# Reshaping a minibinder against a folate-pathway enzyme

A threonine on one strand of the target offers both its hydroxyl and its backbone for hydrogen bonding, amid otherwise largely hydrophobic neighbours. A helix and nearby loops complete the site. The target is 2-amino-4-hydroxy-6-hydroxymethyldihydropteridine pyrophosphokinase from Bacteroidaceae.

Target sequence: MGISLFIRTFAEVNDRTMNCSHECLICLGSNKDGVLRLKTAEYMLEELFPGIHWGRILTTIPEGTDFPALYMNRAARLYTAMSPEVLQDCLKDIERRNGRTPDDKQRGIVALDIDLLTYDGRILRPKDWDKHYVQQALEAL

Starting minibinder, 65 residues: SLEEQLEIYQEGYVKNQADLKEYQAKKAANPGSRRAQKREGDLIDFAHEVIQFDEEDIAAVKARM

Modelled complex:
């Protein structure tokens, strides 16, 4: 099952509404092969959400972890008719297709994280929202 | 510690430069493929942007040491 089929399936859902009314903020992160992982995810997200707007890329070192590694983060603003639940499932599928595994996560390796931060201005991840790197990424939109 | 941060940034910098060379090689190896030219070209551009941030981060840490 290839990335093309995945994109076509979710793009068909988005196309049927044709009216992308909900503004969402997301944040991508990676600490392994981030150039490849972020760019591949960006292709997928640009196909699904043509009006998506990307912030500047940031690199950070997370504090308070046993597995310090250089992280790449990038926020985006997108518009969609998807519900928050459907959008979250879509974002999780993108993570899995970009090499995210539970085994790597237990070792502190994150090929790709995509966090849905807000939906129509509602903060969905308040613990993540308060983190410094998230606010820096959002300021770079 | 700042020394640990510097090591991590420097390791990322070296990795990103190696990946840049890999993307450049893949682009050069596939001159007749429009898909490869676009894909590797975009990765090259993105890698240059990331490397610039790596350089800024390294300089900033060194300035605080």
């Amino acid at each position: 099952m290839g990335i093309s089929l995945f994109i076509r399936t979710f793009a068909e859902v988005n196309d049927r509404t044709m009216n992308c009314s909900h503004e969402c903020l997301i944040c991508l992160g990676s600490n392994k092969d981030g150039v490849l992982r972020l760019k591949t995810a960006e292709y997928m997200l640009e196909e699904l959400f043509p009006g998506i707007h990307w912030g500047r890329i940031l690199t950070t070192i997370p504090e308070g972890t046993d597995f310090p590694a250089l992280y790449m983060n990038r926020a985006a603003r997108l518009y969609t008719a998807m519900s928050p639940e459907v959008l979250q499932d879509c974002l999780k599928d993108i993570e899995r297709r970009n090499g995210r595994t539970p085994d790597d996560k237990q070792r502190g390796i994150v090929a790709l994280d995509i966090d849905l931060l807000t939906y129509d201005g509602r903060i969905l991840r308040p613990k993540d929202w308060d983190k410094h790197y998230v606010q820096q990424a959002l300021e770079a939109l | 510690s700042l020394e640990e941060q510097l090591e991590i940034y420097q390791e990322g910098y070296v990795k990103n430069q190696a990946d840049l060379k890999e993307y450049q090689a893949k682009k050069a190896a596939n001159p007749g493929s429009r898909r490869a030219q676009k894909r590797e070209g975009d990765l090259i551009d993105f890698a240059h942007e990331v490397i610039q941030f790596d350089e800024e981060d390294i300089a900033a840490v060194k300035a605080r040491m």

All structures and binding outcomes here come from computation, with none measured. Each mutant is made from the best design so far, the incumbent, and compared with it. Replaced residues belong to the binder, and the partners they touch belong to the target.

## Helix 1 and the target's loops

Tyr9 rests on target Ile61 and Leu70, and Lys15 forms a salt bridge with Asp33. What happens to predicted binding if we change tyrosine 9 to methionine and lysine 15 to tyrosine?

Result: It gets much weaker, and no reliable pose emerges. Losing either the ring or the charge pair could be responsible.

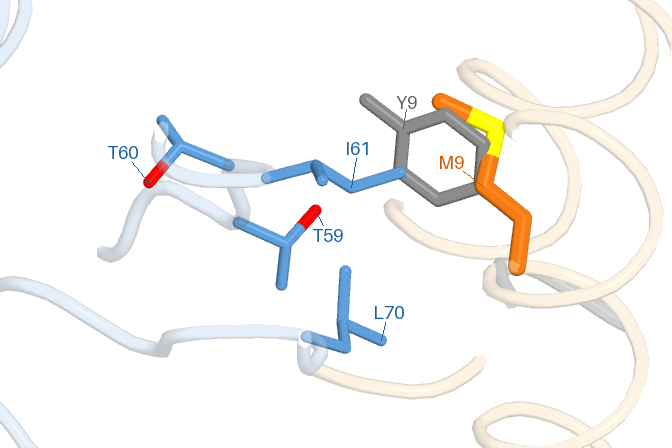
Tyrosine 9 to methionine, overlaid on the earlier pose near target Ile61 and Leu70, with the old side chain gray, the new orange and target residues blue. The close-ups each come from a single predicted structure, whose polar contacts are dashed; the description keeps to bonds found in a majority of the models.

## Along the target's helix

Asp42 hydrogen-bonds to target Tyr43, while Phe46 lies against Val35, Leu38, Lys39 and Ile57. With aspartate 42 to histidine and phenylalanine 46 to alanine, does modelled binding drop?

Result: Yes, steeply. The binder cannot be placed with confidence, and the effects of the two replacements cannot be separated.

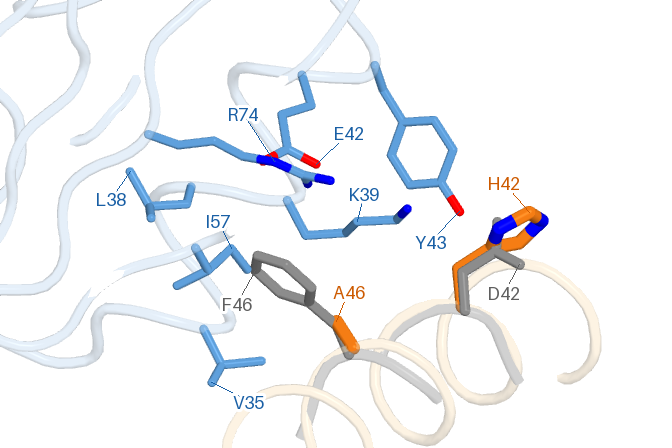
Aspartate 42 to histidine and phenylalanine 46 to alanine, near target Val35, Lys39 and Tyr43.

At those same contacts, is a mutant with aspartate 42 to phenylalanine and phenylalanine 46 to glutamate expected to keep, gain or lose binding?

Result: It is likely to lose a great deal, again without a dependable pose. Both double mutants remove Asp42, a possible common cause that neither isolates.

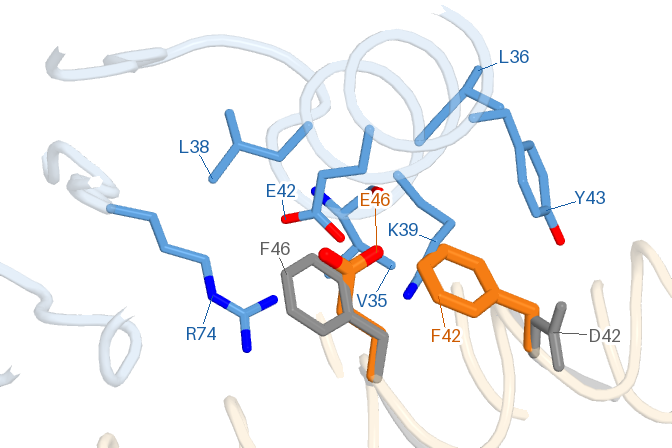
Aspartate 42 to phenylalanine and phenylalanine 46 to glutamate, overlaid on the earlier pose near target Lys39 and Tyr43.

Tyr23 leans on target Val35. Does tyrosine 23 to phenylalanine weaken or strengthen the predicted association?

Result: It strengthens it, and this mutant becomes the incumbent. The ring still meets Val35, whose nonpolar side chain probably suits a partner without a hydroxyl.

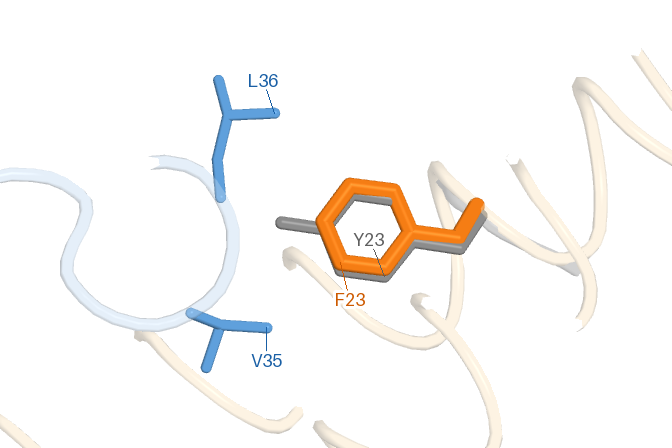
Tyrosine 23 to phenylalanine, beside target Val35 and Leu36.

## Helix 2 and the target's strands

Phe53 lies against target Arg56 and Ile57. Suppose we change phenylalanine 53 to serine: is the binder predicted to become poorer?

Result: No, about as good as before, and the incumbent stays. Serine hydrogen-bonds to the backbone and side chain of target Thr59, and binder Glu49 gains a salt bridge with Arg74. These gains may offset the lost ring.

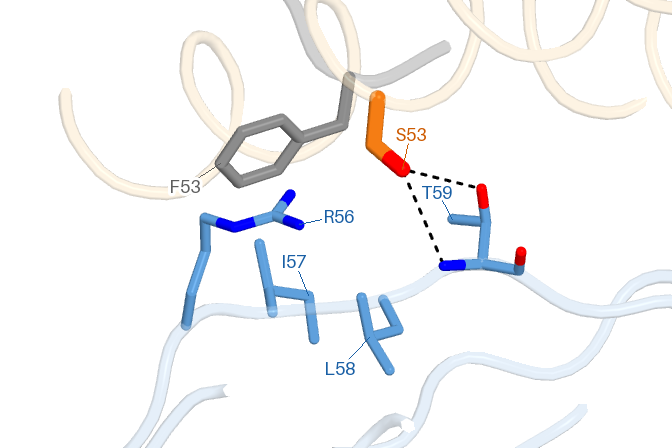
Phenylalanine 53 to serine, beside target Arg56, Ile57 and Thr59.

Glu4 has no lasting target contact, while Asp57 hydrogen-bonds to Thr59. What is the computed verdict on glutamate 4 to leucine with aspartate 57 to asparagine?

Result: Favourable; predicted binding rises, and both are carried forward. Asn57, whose amide can donate as well as accept hydrogen bonds, also engages the Thr59 backbone. Binder Asp54 gains a bond to Thr59, and Phe53 shifts from Ile57 to Leu58 and Thr59. The amide is a plausible cause, but Leu4 may contribute.

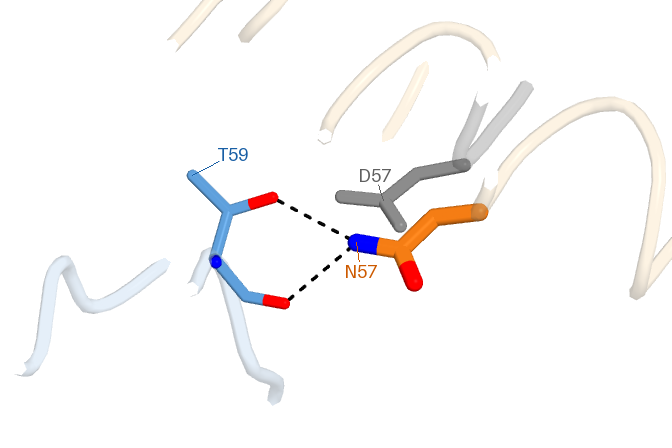
Aspartate 57 to asparagine, beside target Thr59.

Ala47 grazes target Val35, and Val50 nestles against Val35, Ile57 and Met72. What happens to modelled binding with alanine 47 to isoleucine and valine 50 to leucine?

Result: It gets far weaker, leaving no trustworthy pose. The combined bulk may hold helix 2 away from the target.

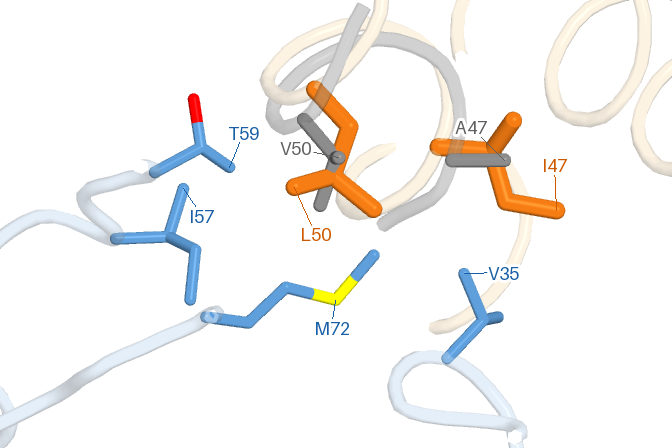
Alanine 47 to isoleucine and valine 50 to leucine, near target Val35, Ile57 and Met72.

Glu49 rests on target Ile57. Does glutamate 49 to glutamine make predicted binding drop?

Result: Yes, it drops. Glutamine only brushes Ile57 and Arg74. A negative charge may help position this side chain near the target's arginines.

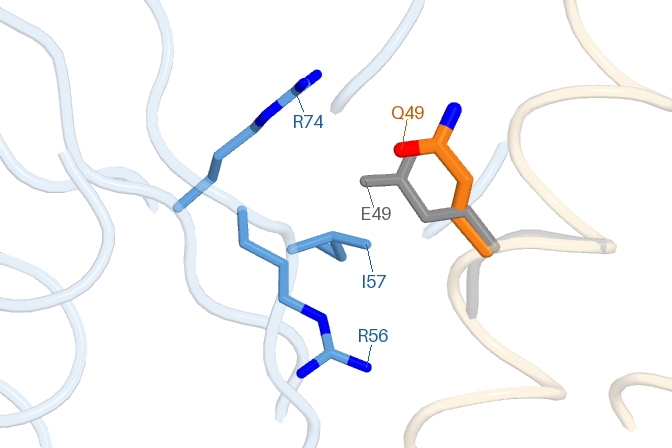
Glutamate 49 to glutamine, among target Arg56, Ile57 and Arg74.

At that same Ile57 contact, should we expect glutamate 49 to alanine to keep, gain or lose binding?

Result: A large loss is predicted. Alanine scarcely reaches Ile57, which suggests that length matters here as well as charge.

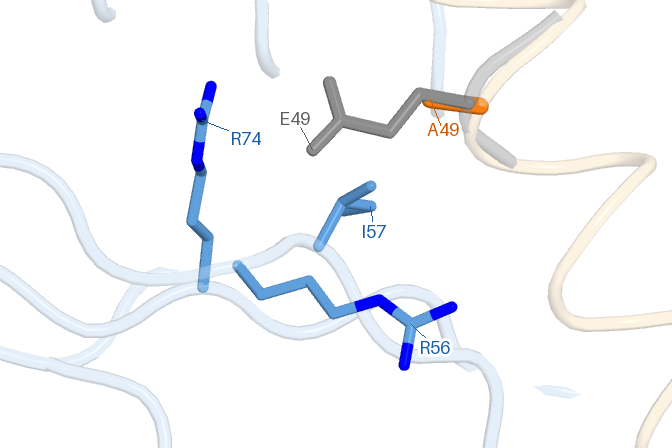
Glutamate 49 to alanine, among target Arg56, Ile57 and Arg74.

## Where helix meets helix

Phe46 spans target Val35, Leu38, Lys39, Ile57 and Arg74. Does phenylalanine 46 to serine weaken or strengthen the modelled association?

Result: It strengthens it, and Ser46 joins the incumbent. Serine only skims Val35, Lys39 and Ile57, but binder Asp42 now settles against Lys39. Despite its contacts, the ring may have hindered the seating of the helix. Its removal alone therefore seems unlikely to explain the earlier double mutants.

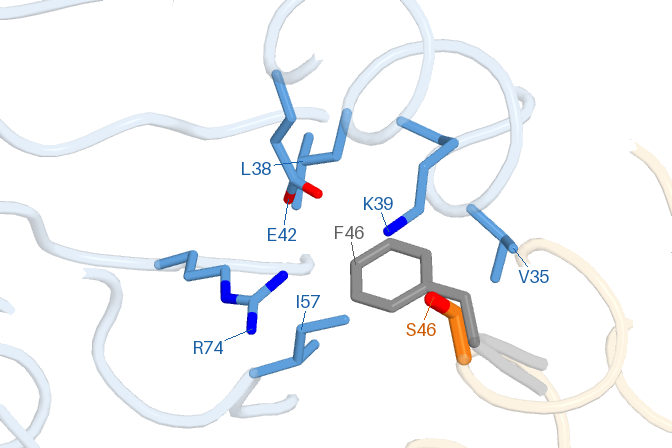
Phenylalanine 46 to serine, near target Val35, Lys39 and Ile57.

Leu43 sits against target Val35, Leu36 and Lys39. Would leucine 43 to alanine give a poorer binder in the prediction?

Result: Yes, a much poorer one. Alanine keeps only Lys39. Binder Asn16 and Asp19 gain bonds to the Val35 backbone, but Lys15 and Asp42 lose their partners. Leucine probably anchors the pose through hydrophobic contact.

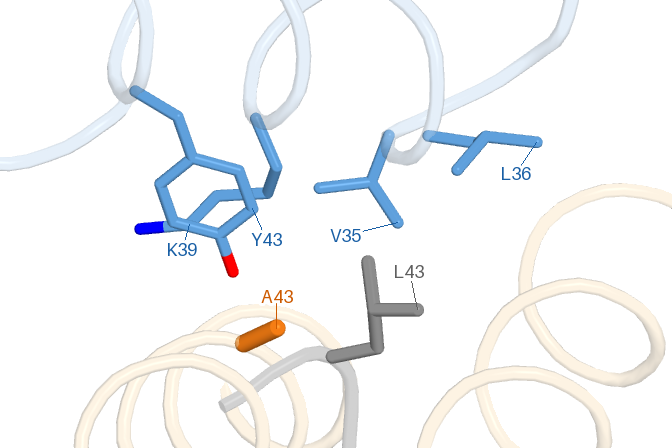
Leucine 43 to alanine, near target Val35, Leu36 and Lys39.

Asp42 touches target Lys39 and hydrogen-bonds to Tyr43. What verdict does aspartate 42 to glutamate receive?

Result: Unfavourable; predicted binding goes down. The Lys39 contact survives but the Tyr43 bond does not, probably because the extra methylene misplaces the carboxylate.

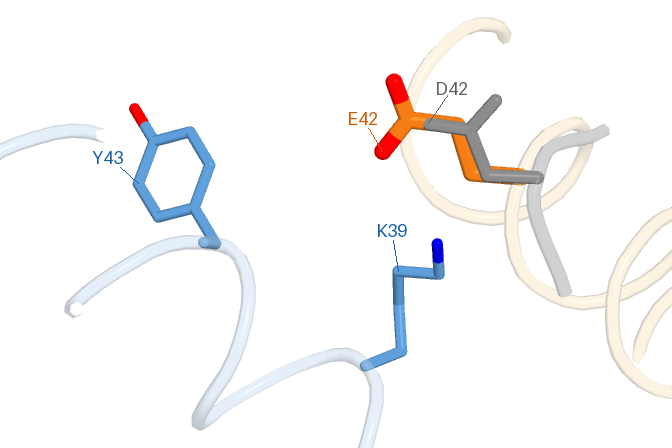
Aspartate 42 to glutamate, beside target Lys39 and Tyr43.

Arg39 hydrogen-bonds to target Thr40. What happens to computed binding with arginine 39 to histidine?

Result: It is roughly unchanged, and arginine stays. Histidine gives up the bond for faint contact with Leu36 and Tyr43, so that bond appears dispensable.

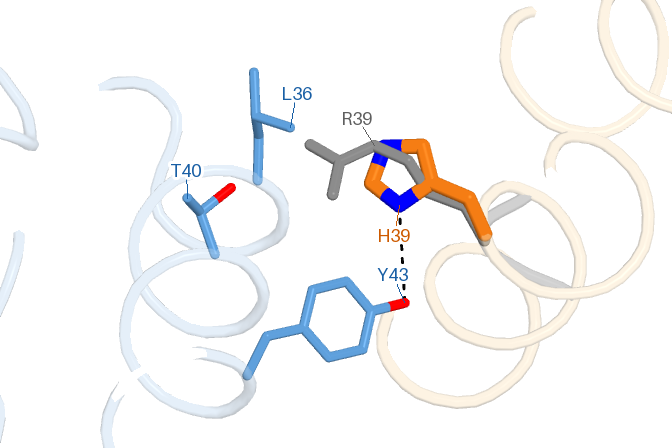
Arginine 39 to histidine, near target Leu36, Thr40 and Tyr43.

## The hydrophobic patches and their rim

Val50 now contacts target Ile57 and Met72. Does predicted binding fall with valine 50 to tyrosine?

Result: Yes, sharply. Tyrosine also reaches Val35 and Thr59, but binder Asp54 and Asn57 lose hydrogen bonding to Thr59. As may have happened with leucine here, added bulk seems to disturb the fit.

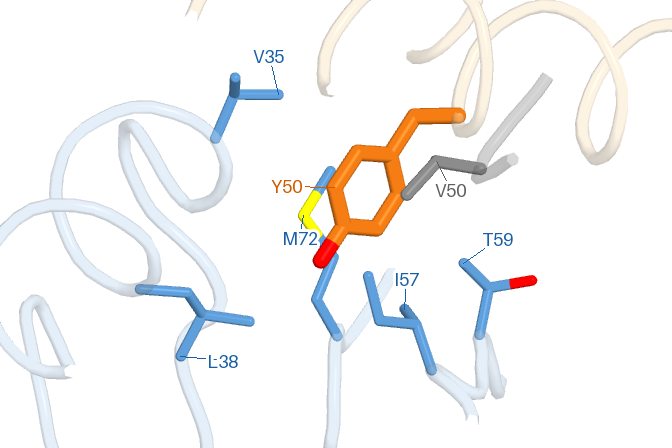
Valine 50 to tyrosine, among target Val35, Ile57, Thr59 and Met72.

Tyr9 covers target Ile61 and Leu70. Is tyrosine 9 to isoleucine expected to keep, gain or lose binding?

Result: It is likely to lose heavily. Isoleucine retains Ile61 but misses Leu70. The ring's reach probably lets it bridge both, which would also fit the earlier mutant carrying methionine here.

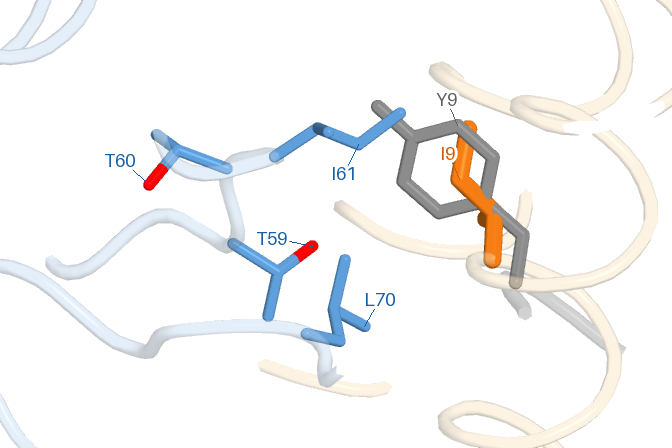
Tyrosine 9 to isoleucine, near target Ile61 and Leu70.

Leu43 still meets target Val35, Leu36 and Lys39. Does leucine 43 to lysine weaken or strengthen the computed association?

Result: It weakens it greatly. The Val35 contact disappears and binder Asp42 leaves Lys39, although binder Arg39 gains contact with Tyr43. Alanine also lost Val35, suggesting a need for leucine's branched, nonpolar tip.

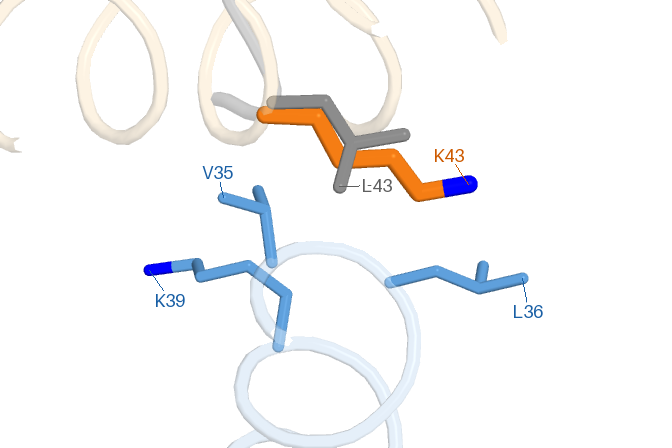
Leucine 43 to lysine, near target Val35, Leu36 and Lys39.

Suppose we change arginine 39 to glutamate, reversing the charge of the residue bonded to target Thr40. Would we expect a poorer binder?

Result: No, predicted binding is about the same, and the incumbent stands. Glutamate rests on Tyr43 instead. Together with histidine, this points to a tolerant position.

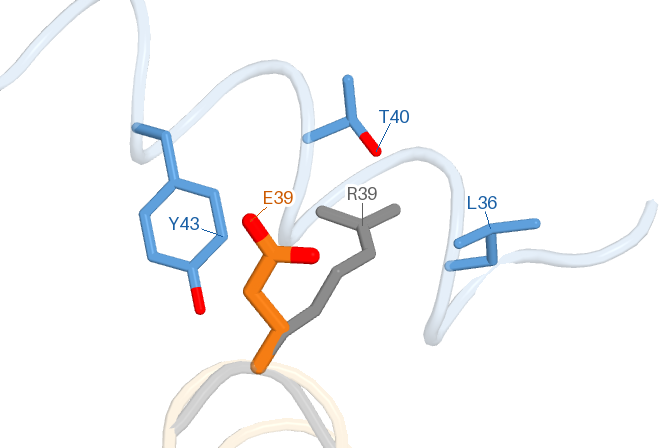
Arginine 39 to glutamate, near target Leu36, Thr40 and Tyr43.

## Around target Thr59

Asp54 touches target Thr59 and hydrogen-bonds to it. What is the verdict on aspartate 54 to phenylalanine?

Result: Strongly unfavourable; modelled binding plunges and the pose becomes uncertain. A phenyl ring cannot supply that hydrogen bond and may also crowd the strand.

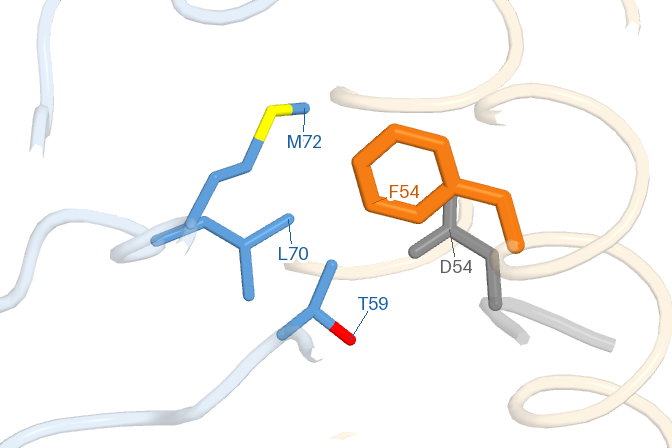
Aspartate 54 to phenylalanine, near target Thr59, Leu70 and Met72.

Phe53 now lies on target Leu58 and Thr59. What happens to predicted binding with phenylalanine 53 to serine in this incumbent?

Result: It improves greatly, and the replacement is kept. Serine retains Leu58 and hydrogen-bonds to the backbone and side chain of Thr59. The backbone of binder Asp54 also bonds to Thr59, and Glu49 settles on Ile57, though Lys15 loses its salt bridge. This replacement was neutral earlier, so the intervening changes may have positioned the helix to benefit from it.

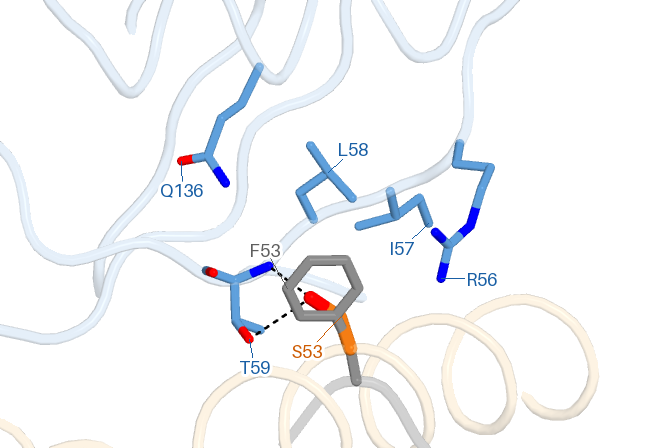
Phenylalanine 53 to serine, beside target Ile57, Leu58 and Thr59.

## The whole interface

The best design combines glutamate 4 to leucine, tyrosine 23 to phenylalanine, phenylalanine 46 to serine, phenylalanine 53 to serine and aspartate 57 to asparagine. It is predicted to bind far better than the start, with a confidently modelled interface.

Final sequence: SLELQLEIYQEGYVKNQADLKEFQAKKAANPGSRRAQKREGDLIDSAHEVIQSDEENIAAVKARM

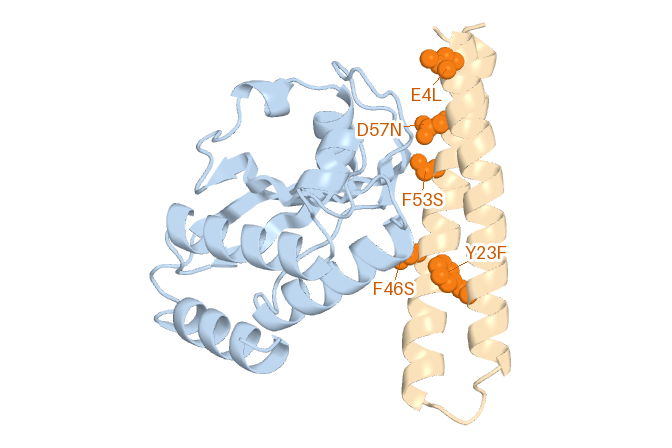
The final complex, with the target pale blue, the binder pale orange and side chains that differ from the start as orange spheres.

The predictions favour compact polar residues around target Thr59, supplied by binder Ser53, Asp54 and Asn57. Elsewhere they favour well-fitted hydrophobic contacts: Tyr9 across target Ile61 and Leu70, Phe23 on Val35, Leu43 against Val35 and Leu36, and Val50 against Ile57 and Met72. The binder's acidic residues need a suitable length, with the short Asp42 meeting target Tyr43 and the longer Glu49 reaching Ile57.

Binder position 39 tolerates either charge, and position 46 does better with serine than with phenylalanine. The predictions argue against added bulk at binder positions 50 and 54, trimming 43 or 49, putting lysine at 43, and giving up the ring at 9.